Target, a helix-turn-helix domain-containing protein from Actinomycetes: MNSERLSGLGLEPVLTTSELAEYLGVHVQAIYDLRTDGRGPAGMRVGREIRYRVSDVIRWLDGIHESQAVPAFGGEA

Starting binder, an antibody Fv: VH: QVQLQQPGAEVVKPGASVRLSCKASGYTFIRHKMNWVKQRPGQGLEWIGNIFTRFNRVNHNEKFKSKATLTADTSSSTAYMQLSSLTSDDSAVYYCAREDTDYAELDYWGQGTTLTVSS VL: DVQMTQSPASLSVSVGETVTITCRASENISIMLAWYQQKQGKSPQLLVYAASNLEAGVPSRFSGSGSGTQYSLKINSLQSEDFGSYYCQHTYNYPYTFGSGTKLEIK

Backbone model:
């Protein structure tokens, strides 16, 4: 099922951990390191699986701009 | 039901190439990486590589980079591994296995193809 | 590359005993470790994922544990159907290296 079909149902596309990792050019381990540190995009548990809303990924990306002089991945204390 | 169907056996001559197939069903093929694993008779498991079927993105164990070519046909939900310049060292059982999307464990395995390289 | 040191290479044990198989990674693999069972003549089957999570349908006498570089698979009250070979595998980074295996034989 592609994003056009999901939009027709009013549903936002979601990514798997491996799809998110591929988009970012990293291995899935990097996604889990971010989650462990509490600095990754918001995830959803569906049974044993983890899914990411595209909107949550976009929001997270907007918050981690490298030009900031704060800690990486959202700059929290 | 997730199934990975592989031919049971292939017999080929030294120096030839062979293309092994792995037909997937029971899940969304393009959402998972497919892995290939080698097992020589009486020996352990060796990871060959994987392919992210949607993106045709391949990762190899460096040992197999020149030996194995991984491809996928999304229209038939079939993964392929071509082994080139075959020698007796290539005689083994070759498994395809689906990669889980979160921790990358191999959650479903084909029954394996026994490759015999013989003159 | 991460090296996986699996021990013991083989065990000969009786039904009802408790066994422990270990895997040591050459570097921290952050629980990204799976255990597989391979019965003679069959393909491997997943037992444990992410170090300690039991795959659906696997008997509760199996358990996985560990973190960092040290991981274990424990089989309580061994049954006759448990003999075969056991492999660990890390998936922390490429290549996804397997341990050398443990052959579990019924005495």
């Amino acid at each position: 099922m592609n994003s056009e079909r999901l939009s027709g149902l009013g549903l936002e596309p979601v990514l798997t951990t491996s799809e998110l990792a591929e988009y970012l050019g990293v291995h899935v381990q990097a996604i889990y390191d971010l989650r462990t540190d509490g600095r990754g995009p918001a995830g959803m548990r569906v049974g044993r699986e983890i899914r990411y809303r595209v909107s949550d990924v976009i929001r997270w990306l907007d918050g981690i701009h490298e030009s900031q002089a704060v800690p990486a991945f959202g700059g929290e204390a | 039901q997730v199934q990975l169907q592989q031919p049971g056996a292939e017999v080929v001559k030294p120096g030839a190439s062979v293309r092994l197939s792995c037909k997937a069903s029971g899940y969304t093929f393009i959402r998972h990486k497919m892995n290939w694993v080698k097992q020589r008779p009486g020996q352990g498991l060796e990871w060959i590589g994987n392919i992210f079927t949607r993106f045709n993105r391949v990762n190899h164990n460096e040992k197999f980079k020149s030996k194995a070519t991984l491809t996928a046909d999304t229209s038939s939900s079939t993964a392929y591994m071509q082994l080139s310049s075959l020698t007796s060292d290539d005689s083994a059982v070759y498994y395809c296995a689906r990669e889980d999307t979160d921790y990358a464990e191999l959650d479903y395995w084909g029954q394996g193809t026994t490759l015999t390289v013989s003159s | 590359d991460v090296q996986m040191t699996q021990s013991p290479a083989s065990l000969s044990v009786s039904v009802g005993e408790t066994v422990t198989i270990t895997c040591r990674a050459s570097e921290n693999i952050s629980i990204m470790l799976a255990w597989y069972q391979q019965k003679q003549g069959k393909s491997p089957q997943l037992l444990v994922y992410a170090a300690s999570n039991l795959e659906a349908g696997v008997p509760s006498r199996f358990s996985g544990s560990g973190s960092g570089t040290q991981y274990s698979l424990k089989i309580n009250s061994l049954q006759s159907e448990d003999f075969g070979s056991y492999y660990c595998q890390h998936t922390y980074n490429y290549p996804y290296t397997f341990g050398s295996g443990t052959k579990l034989e019924i005495k």

Numbering runs sequentially along each chain, and binder residues are marked VH or VL. The site takes in the target's helical residues T17, S18, E19, E22, V28, Q29 and Y32, the strand residues E49, I50 and R51, and the loop residues V14, L15, T16, H27 and R48. All structures and binding changes here are computed predictions, with none observed in an experiment.

At the start, CDR-H2 lies against target S18, E19 and E22, while VH R31 forms a salt bridge with E19. CDR-H3 reaches target T16, T17, S18, Y32 and I50. The light chain covers target H27 and Q29, and both chains bring acidic side chains to target R48. Each candidate is built on the best design so far, the incumbent, and compared with it.

The first candidate combines VH H32Y in CDR-H1 with VL Y94H in CDR-L3, and together they are predicted to improve binding. VH H32 has no steady contact, whereas the longer tyrosine just reaches target E49 and R51. VL Y94 packs against target H27, which the smaller histidine only grazes. Elsewhere, VL I31 gains packing against target Y32, while VH D102 loses its hydrogen bond and packing with that residue. These mixed shifts offer no clear explanation, and neither edit can be credited alone. Both go into the new incumbent.

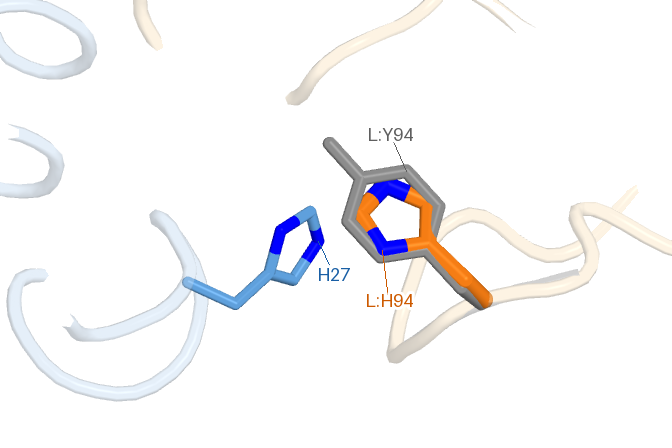
VL Y94H beside target H27, with the old side chain in gray, the new one in orange and the target's residues in blue. Throughout, dashed lines are the polar contacts of just the one model drawn; the text goes by what most predictions agree on, which may be fewer bonds.

The sequence containing VL I31Y is predicted to bind more loosely. In CDR-L1, the isoleucine rests against target Y32, but the tyrosine finds no steady contact. Two aromatic rings can stack well when the geometry allows, yet here the compact, branched side chain seems the better fit. VL I31 stays.

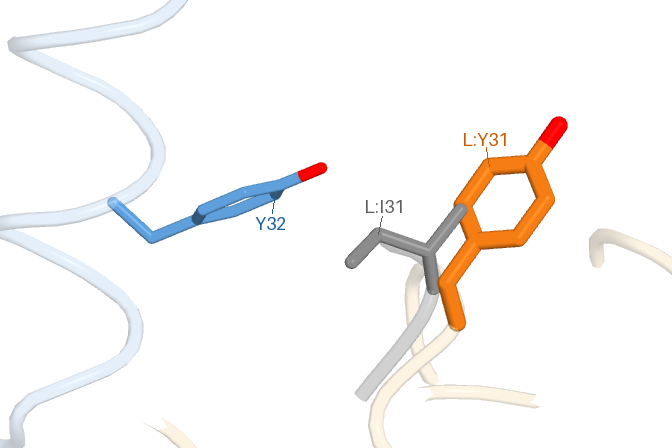
VL I31Y and target Y32.

Should VL S30N be adopted, the target is expected to be held more weakly. This CDR-L1 serine sits at the margin of the interface, brushing target Y32 and D33, and asparagine keeps only the faint contact with D33. The larger amide may be harder to accommodate, though such light contacts say little about the cause. The edit is dropped.

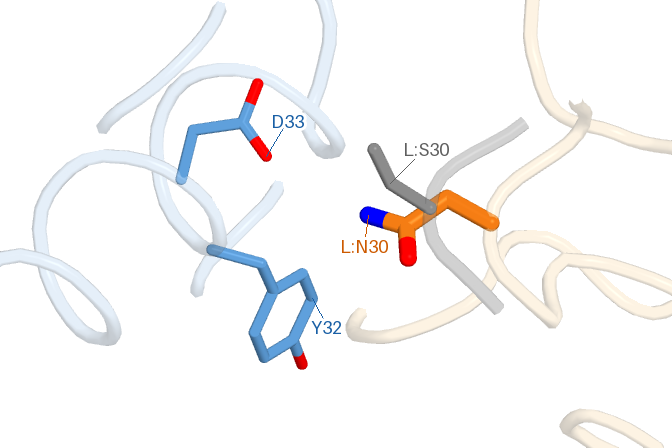
VL S30N near target Y32 and D33.

At the same position, VL S30L sharply decreases predicted affinity. The candidate cannot be placed on the target with confidence, so there are no new contacts to read. Leucine would put a bulky nonpolar group near the charged target D33. Since both larger replacements fare worse, a reasonable inference is that this spot prefers a small side chain, and the serine remains.

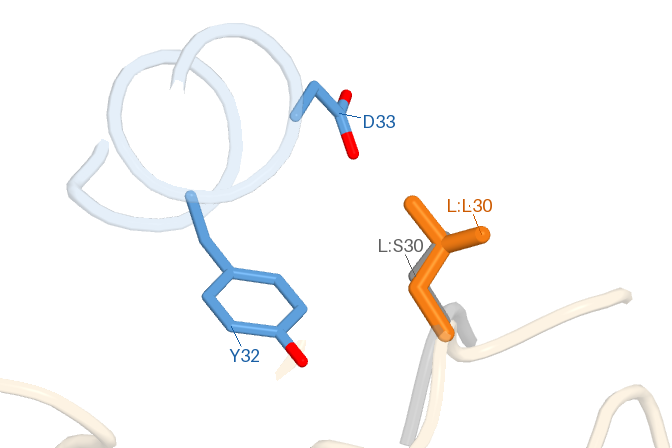
VL S30L near target Y32 and D33.

The modelled interface after VL Y49N is plausibly less stable. Although VL Y49 is a framework residue, it packs against target R48, and the shorter asparagine hardly reaches that far. An aromatic ring gives arginine a broad surface to lie on and can attract its positive charge, so losing the ring probably explains the decline. The incumbent keeps its tyrosine.

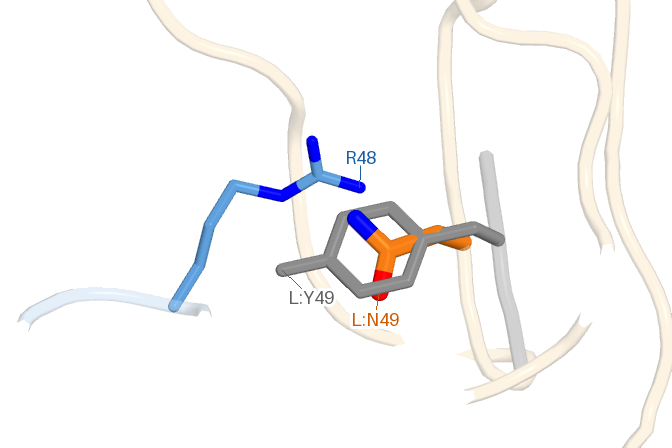
VL Y49N and target R48.

When introduced into CDR-H3, VH T101Q is predicted to impair binding severely. The threonine packs against target T16, and its backbone hydrogen-bonds to the backbone of target S18. With glutamine, no reliable binding arrangement emerges. A backbone bond can in principle survive a side-chain change, but it requires the chains to approach closely, and a long glutamine may prevent that. VH T101 is retained.

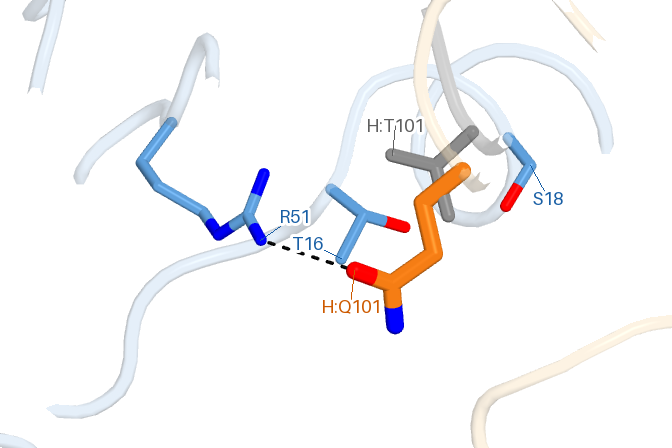
VH T101Q among target T16, S18 and R51.

The candidate containing VH Y103Q in CDR-H3 and VL N93G in CDR-L3 binds more loosely in the prediction. The glutamine still packs against target Y32, as the tyrosine does, and VL position 93 stays at the fringe of target H27 with either residue. The contacts therefore do not explain the result. Losing an aromatic surface or making a loop more flexible could each carry a cost, but this pair cannot separate the two. Neither edit is kept.

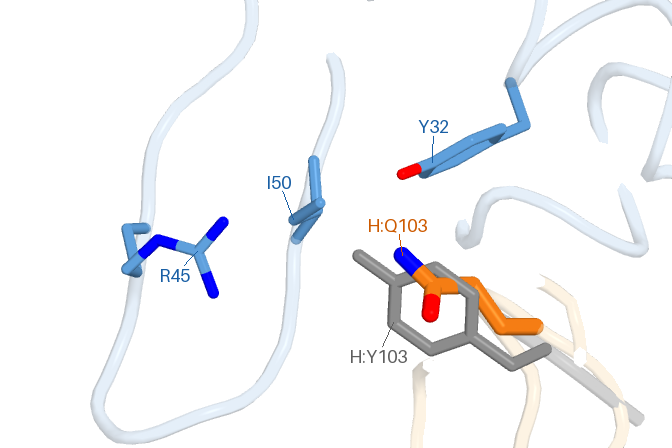
VH Y103Q with target Y32, R45 and I50.

Should VL Y92W and VL Y96L be adopted together, the computed hold on the target becomes far weaker. In the incumbent's CDR-L3, VL Y92 packs against target Q29 and hydrogen-bonds through its backbone to target H27, while VL Y96 packs against that same histidine. The candidate has no dependable modelled complex. One edit enlarges a ring and the other removes one, so either or both could spoil the fit around the histidine. Both tyrosines stay.

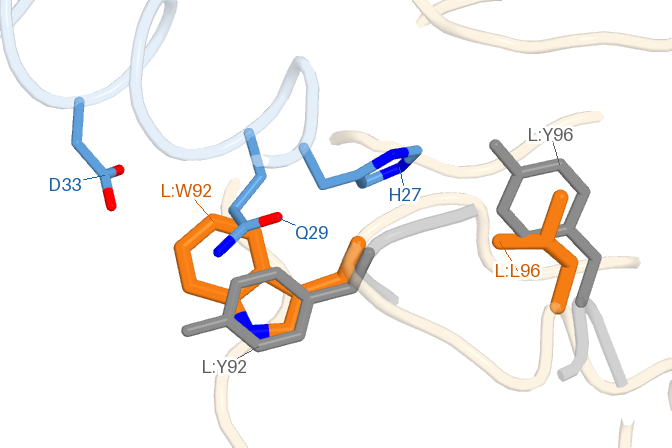
VL Y92W and VL Y96L with target H27, Q29 and D33.

Within CDR-L1, the VL M32F change increases predicted affinity. Methionine packs only against target Q29, whereas phenylalanine keeps that contact and extends it to target V28 and Y32. These residues lie along one stretch of helix, and a flat, rigid ring appears to cover them better than a slender, flexible chain does. As the only edit in this candidate, it can take the credit, and it joins the incumbent.

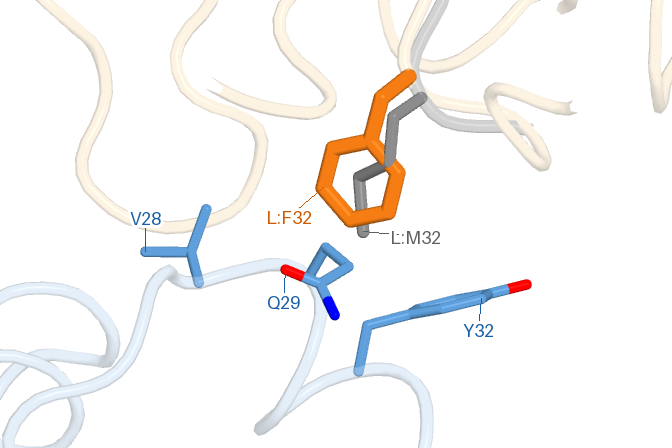
VL M32F against target V28, Q29 and Y32.

With VH F52Q and VL F32W, the interface is plausibly much less stable, according to the prediction. In the incumbent, VH F52 of CDR-H2 lies across target S18, E19 and E22, and VL F32 covers target V28, Q29 and Y32. The candidate's placement is too uncertain to yield contacts. Glutamine gives up a ring that can pack on the carbon portions of the glutamates, and tryptophan may be too large for its spot, but the loss cannot be assigned to either. Both phenylalanines remain.

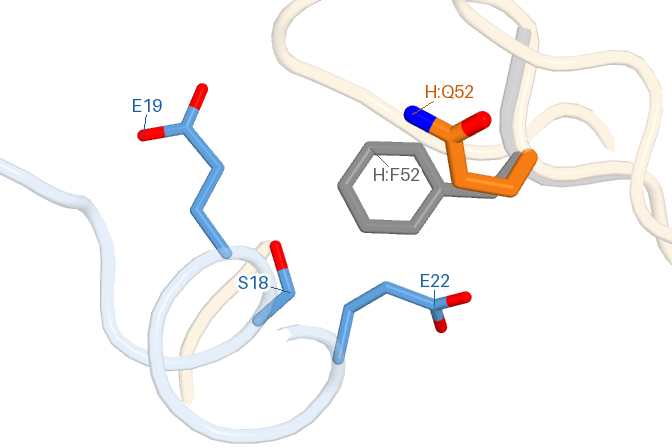
VH F52Q with target S18, E19 and E22, shown with the variant laid onto the earlier design's pose.

Restoring the original CDR-H1 residue with VH Y32H has essentially no effect on predicted binding. The tyrosine only grazes target E49, and the histidine makes no steady contact, so there is little to lose. In this background the tyrosine seems to add little by itself. With no gain from the reversal, the incumbent keeps VH Y32.

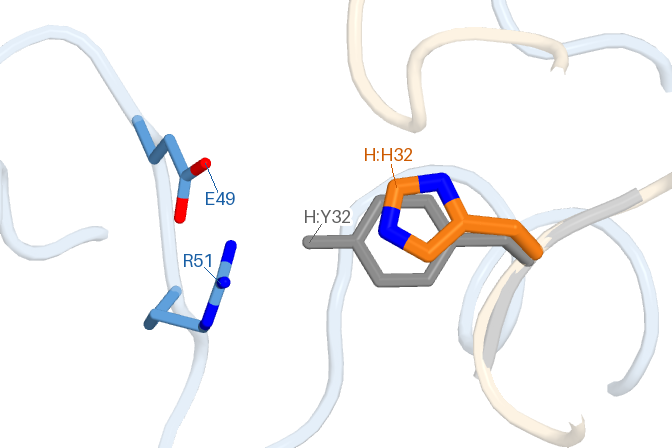
VH Y32H near target E49 and R51.

The sequence containing VH D100G is predicted to bind more tightly. This CDR-H3 aspartate forms a salt bridge with target R48 in the starting design, but in the incumbent its notable feature is proximity to target E49, another negative charge. Glycine makes no steady contact of its own, and with it in place VH Y32 gains a hydrogen bond to target E49. The likely benefit is relief of charge repulsion, perhaps helped by extra room for the tyrosine. The edit is carried forward.

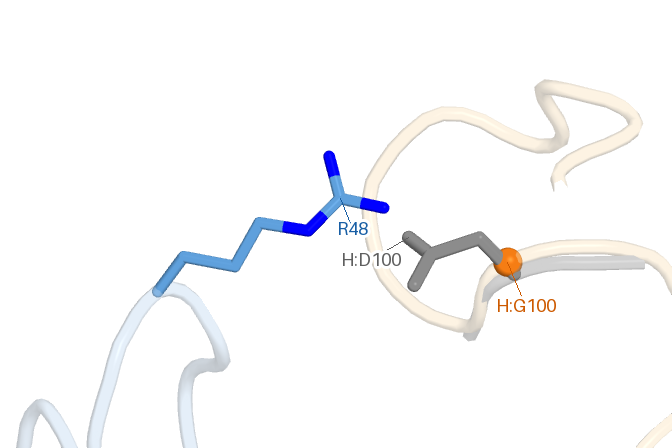
VH D100G and target R48.

Should VL H94Y be adopted, the target is expected to be held about equally tightly. Returning to tyrosine restores packing against target H27, which the histidine only skims, but the closer contact brings no clear advantage. Both halves of the first candidate have now been reversed separately, in later backgrounds, with little effect, so the source of that early gain remains unresolved. VL H94 stays.

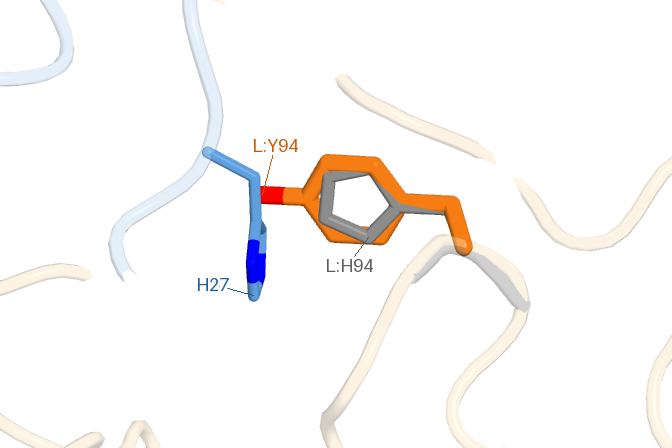
VL H94Y beside target H27.

Within CDR-H2, the VH R57K change leaves predicted affinity about where it is. Lysine packs against target E22 and forms a salt bridge with it, just as arginine does. A long, positively charged side chain of either kind seems sufficient, and the incumbent retains arginine.

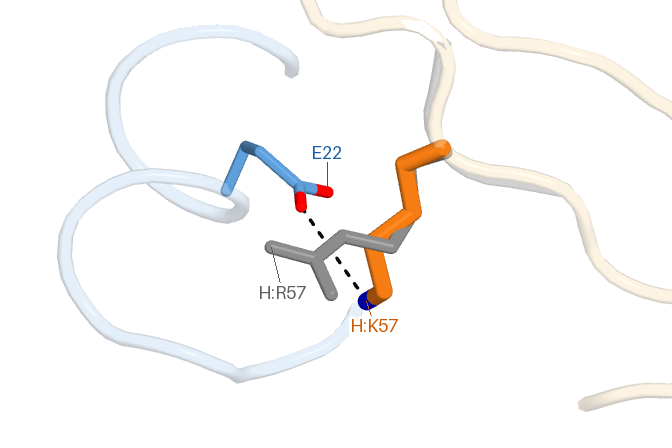
VH R57K and target E22.

After VH V58I, the computed interface is plausibly as stable as before. Neither residue at this CDR-H2 position makes steady contact with the target, which fits the lack of response to a slightly larger hydrophobic side chain. The valine is kept.

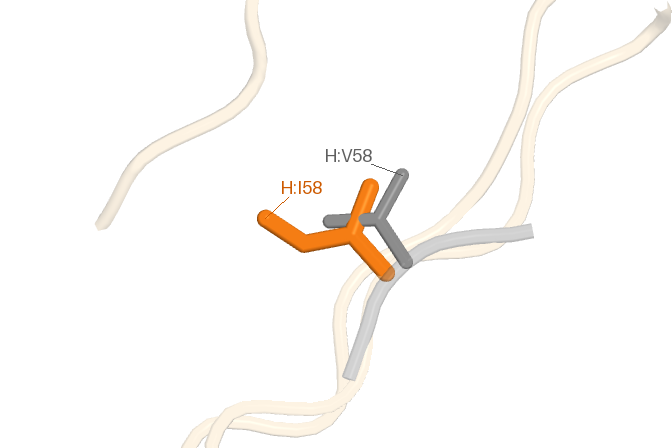
VH V58I, with no target residue close enough to be drawn.

The best design overall carries VH H32Y, VH D100G, VL M32F and VL Y94H. It is predicted to bind far better than the starting Fv, and its interface is modelled with confidence.

Final sequence: VH: QVQLQQPGAEVVKPGASVRLSCKASGYTFIRYKMNWVKQRPGQGLEWIGNIFTRFNRVNHNEKFKSKATLTADTSSSTAYMQLSSLTSDDSAVYYCAREGTDYAELDYWGQGTTLTVSS VL: DVQMTQSPASLSVSVGETVTITCRASENISIFLAWYQQKQGKSPQLLVYAASNLEAGVPSRFSGSGSGTQYSLKINSLQSEDFGSYYCQHTYNHPYTFGSGTKLEIK

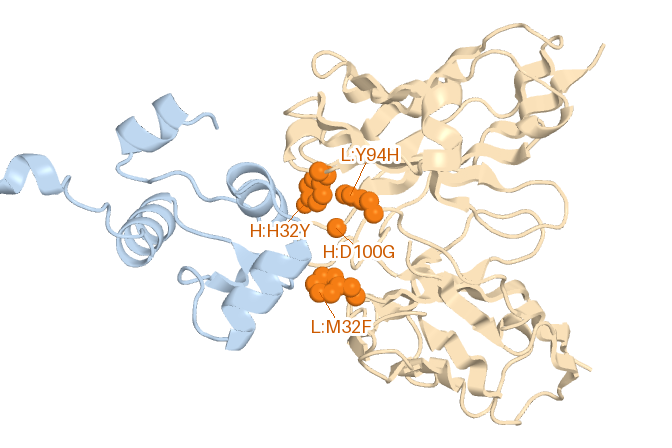
The whole final complex, with the target in pale blue, the binder in pale orange and side chains that differ from the start as orange spheres.

Against this target, the predictions favor well-fitted packing on the helices. Around target V28, Q29 and Y32, that means phenylalanine at VL 32, isoleucine at VL 31 and a small serine at VL 30. Around target T16 and S18, they favor the compact VH T101, with neighboring VH D102 hydrogen-bonding to target T17 and the backbone of I50. The aromatics VH F52, VH Y103, VL Y92 and VL Y96 also line the interface and look worth preserving, although each was changed only as part of a pair.

The favored charges follow the target's local pattern. VH R31 meets target E19, and either arginine or lysine at VH 57 meets target E22. Target R48 is surrounded by VH E105, VH D107 and VL E55, together with the ring of VL Y49. Right next door, target E49 is better served by glycine at VH 100 and a neutral hydrogen-bond partner such as VH Y32. The predictions argue against placing an acid near target E49, stripping the ring from VL 49, or enlarging VL 30, VL 31 or VH 101, while VL 94 and VH 58 tolerate the alternatives tried.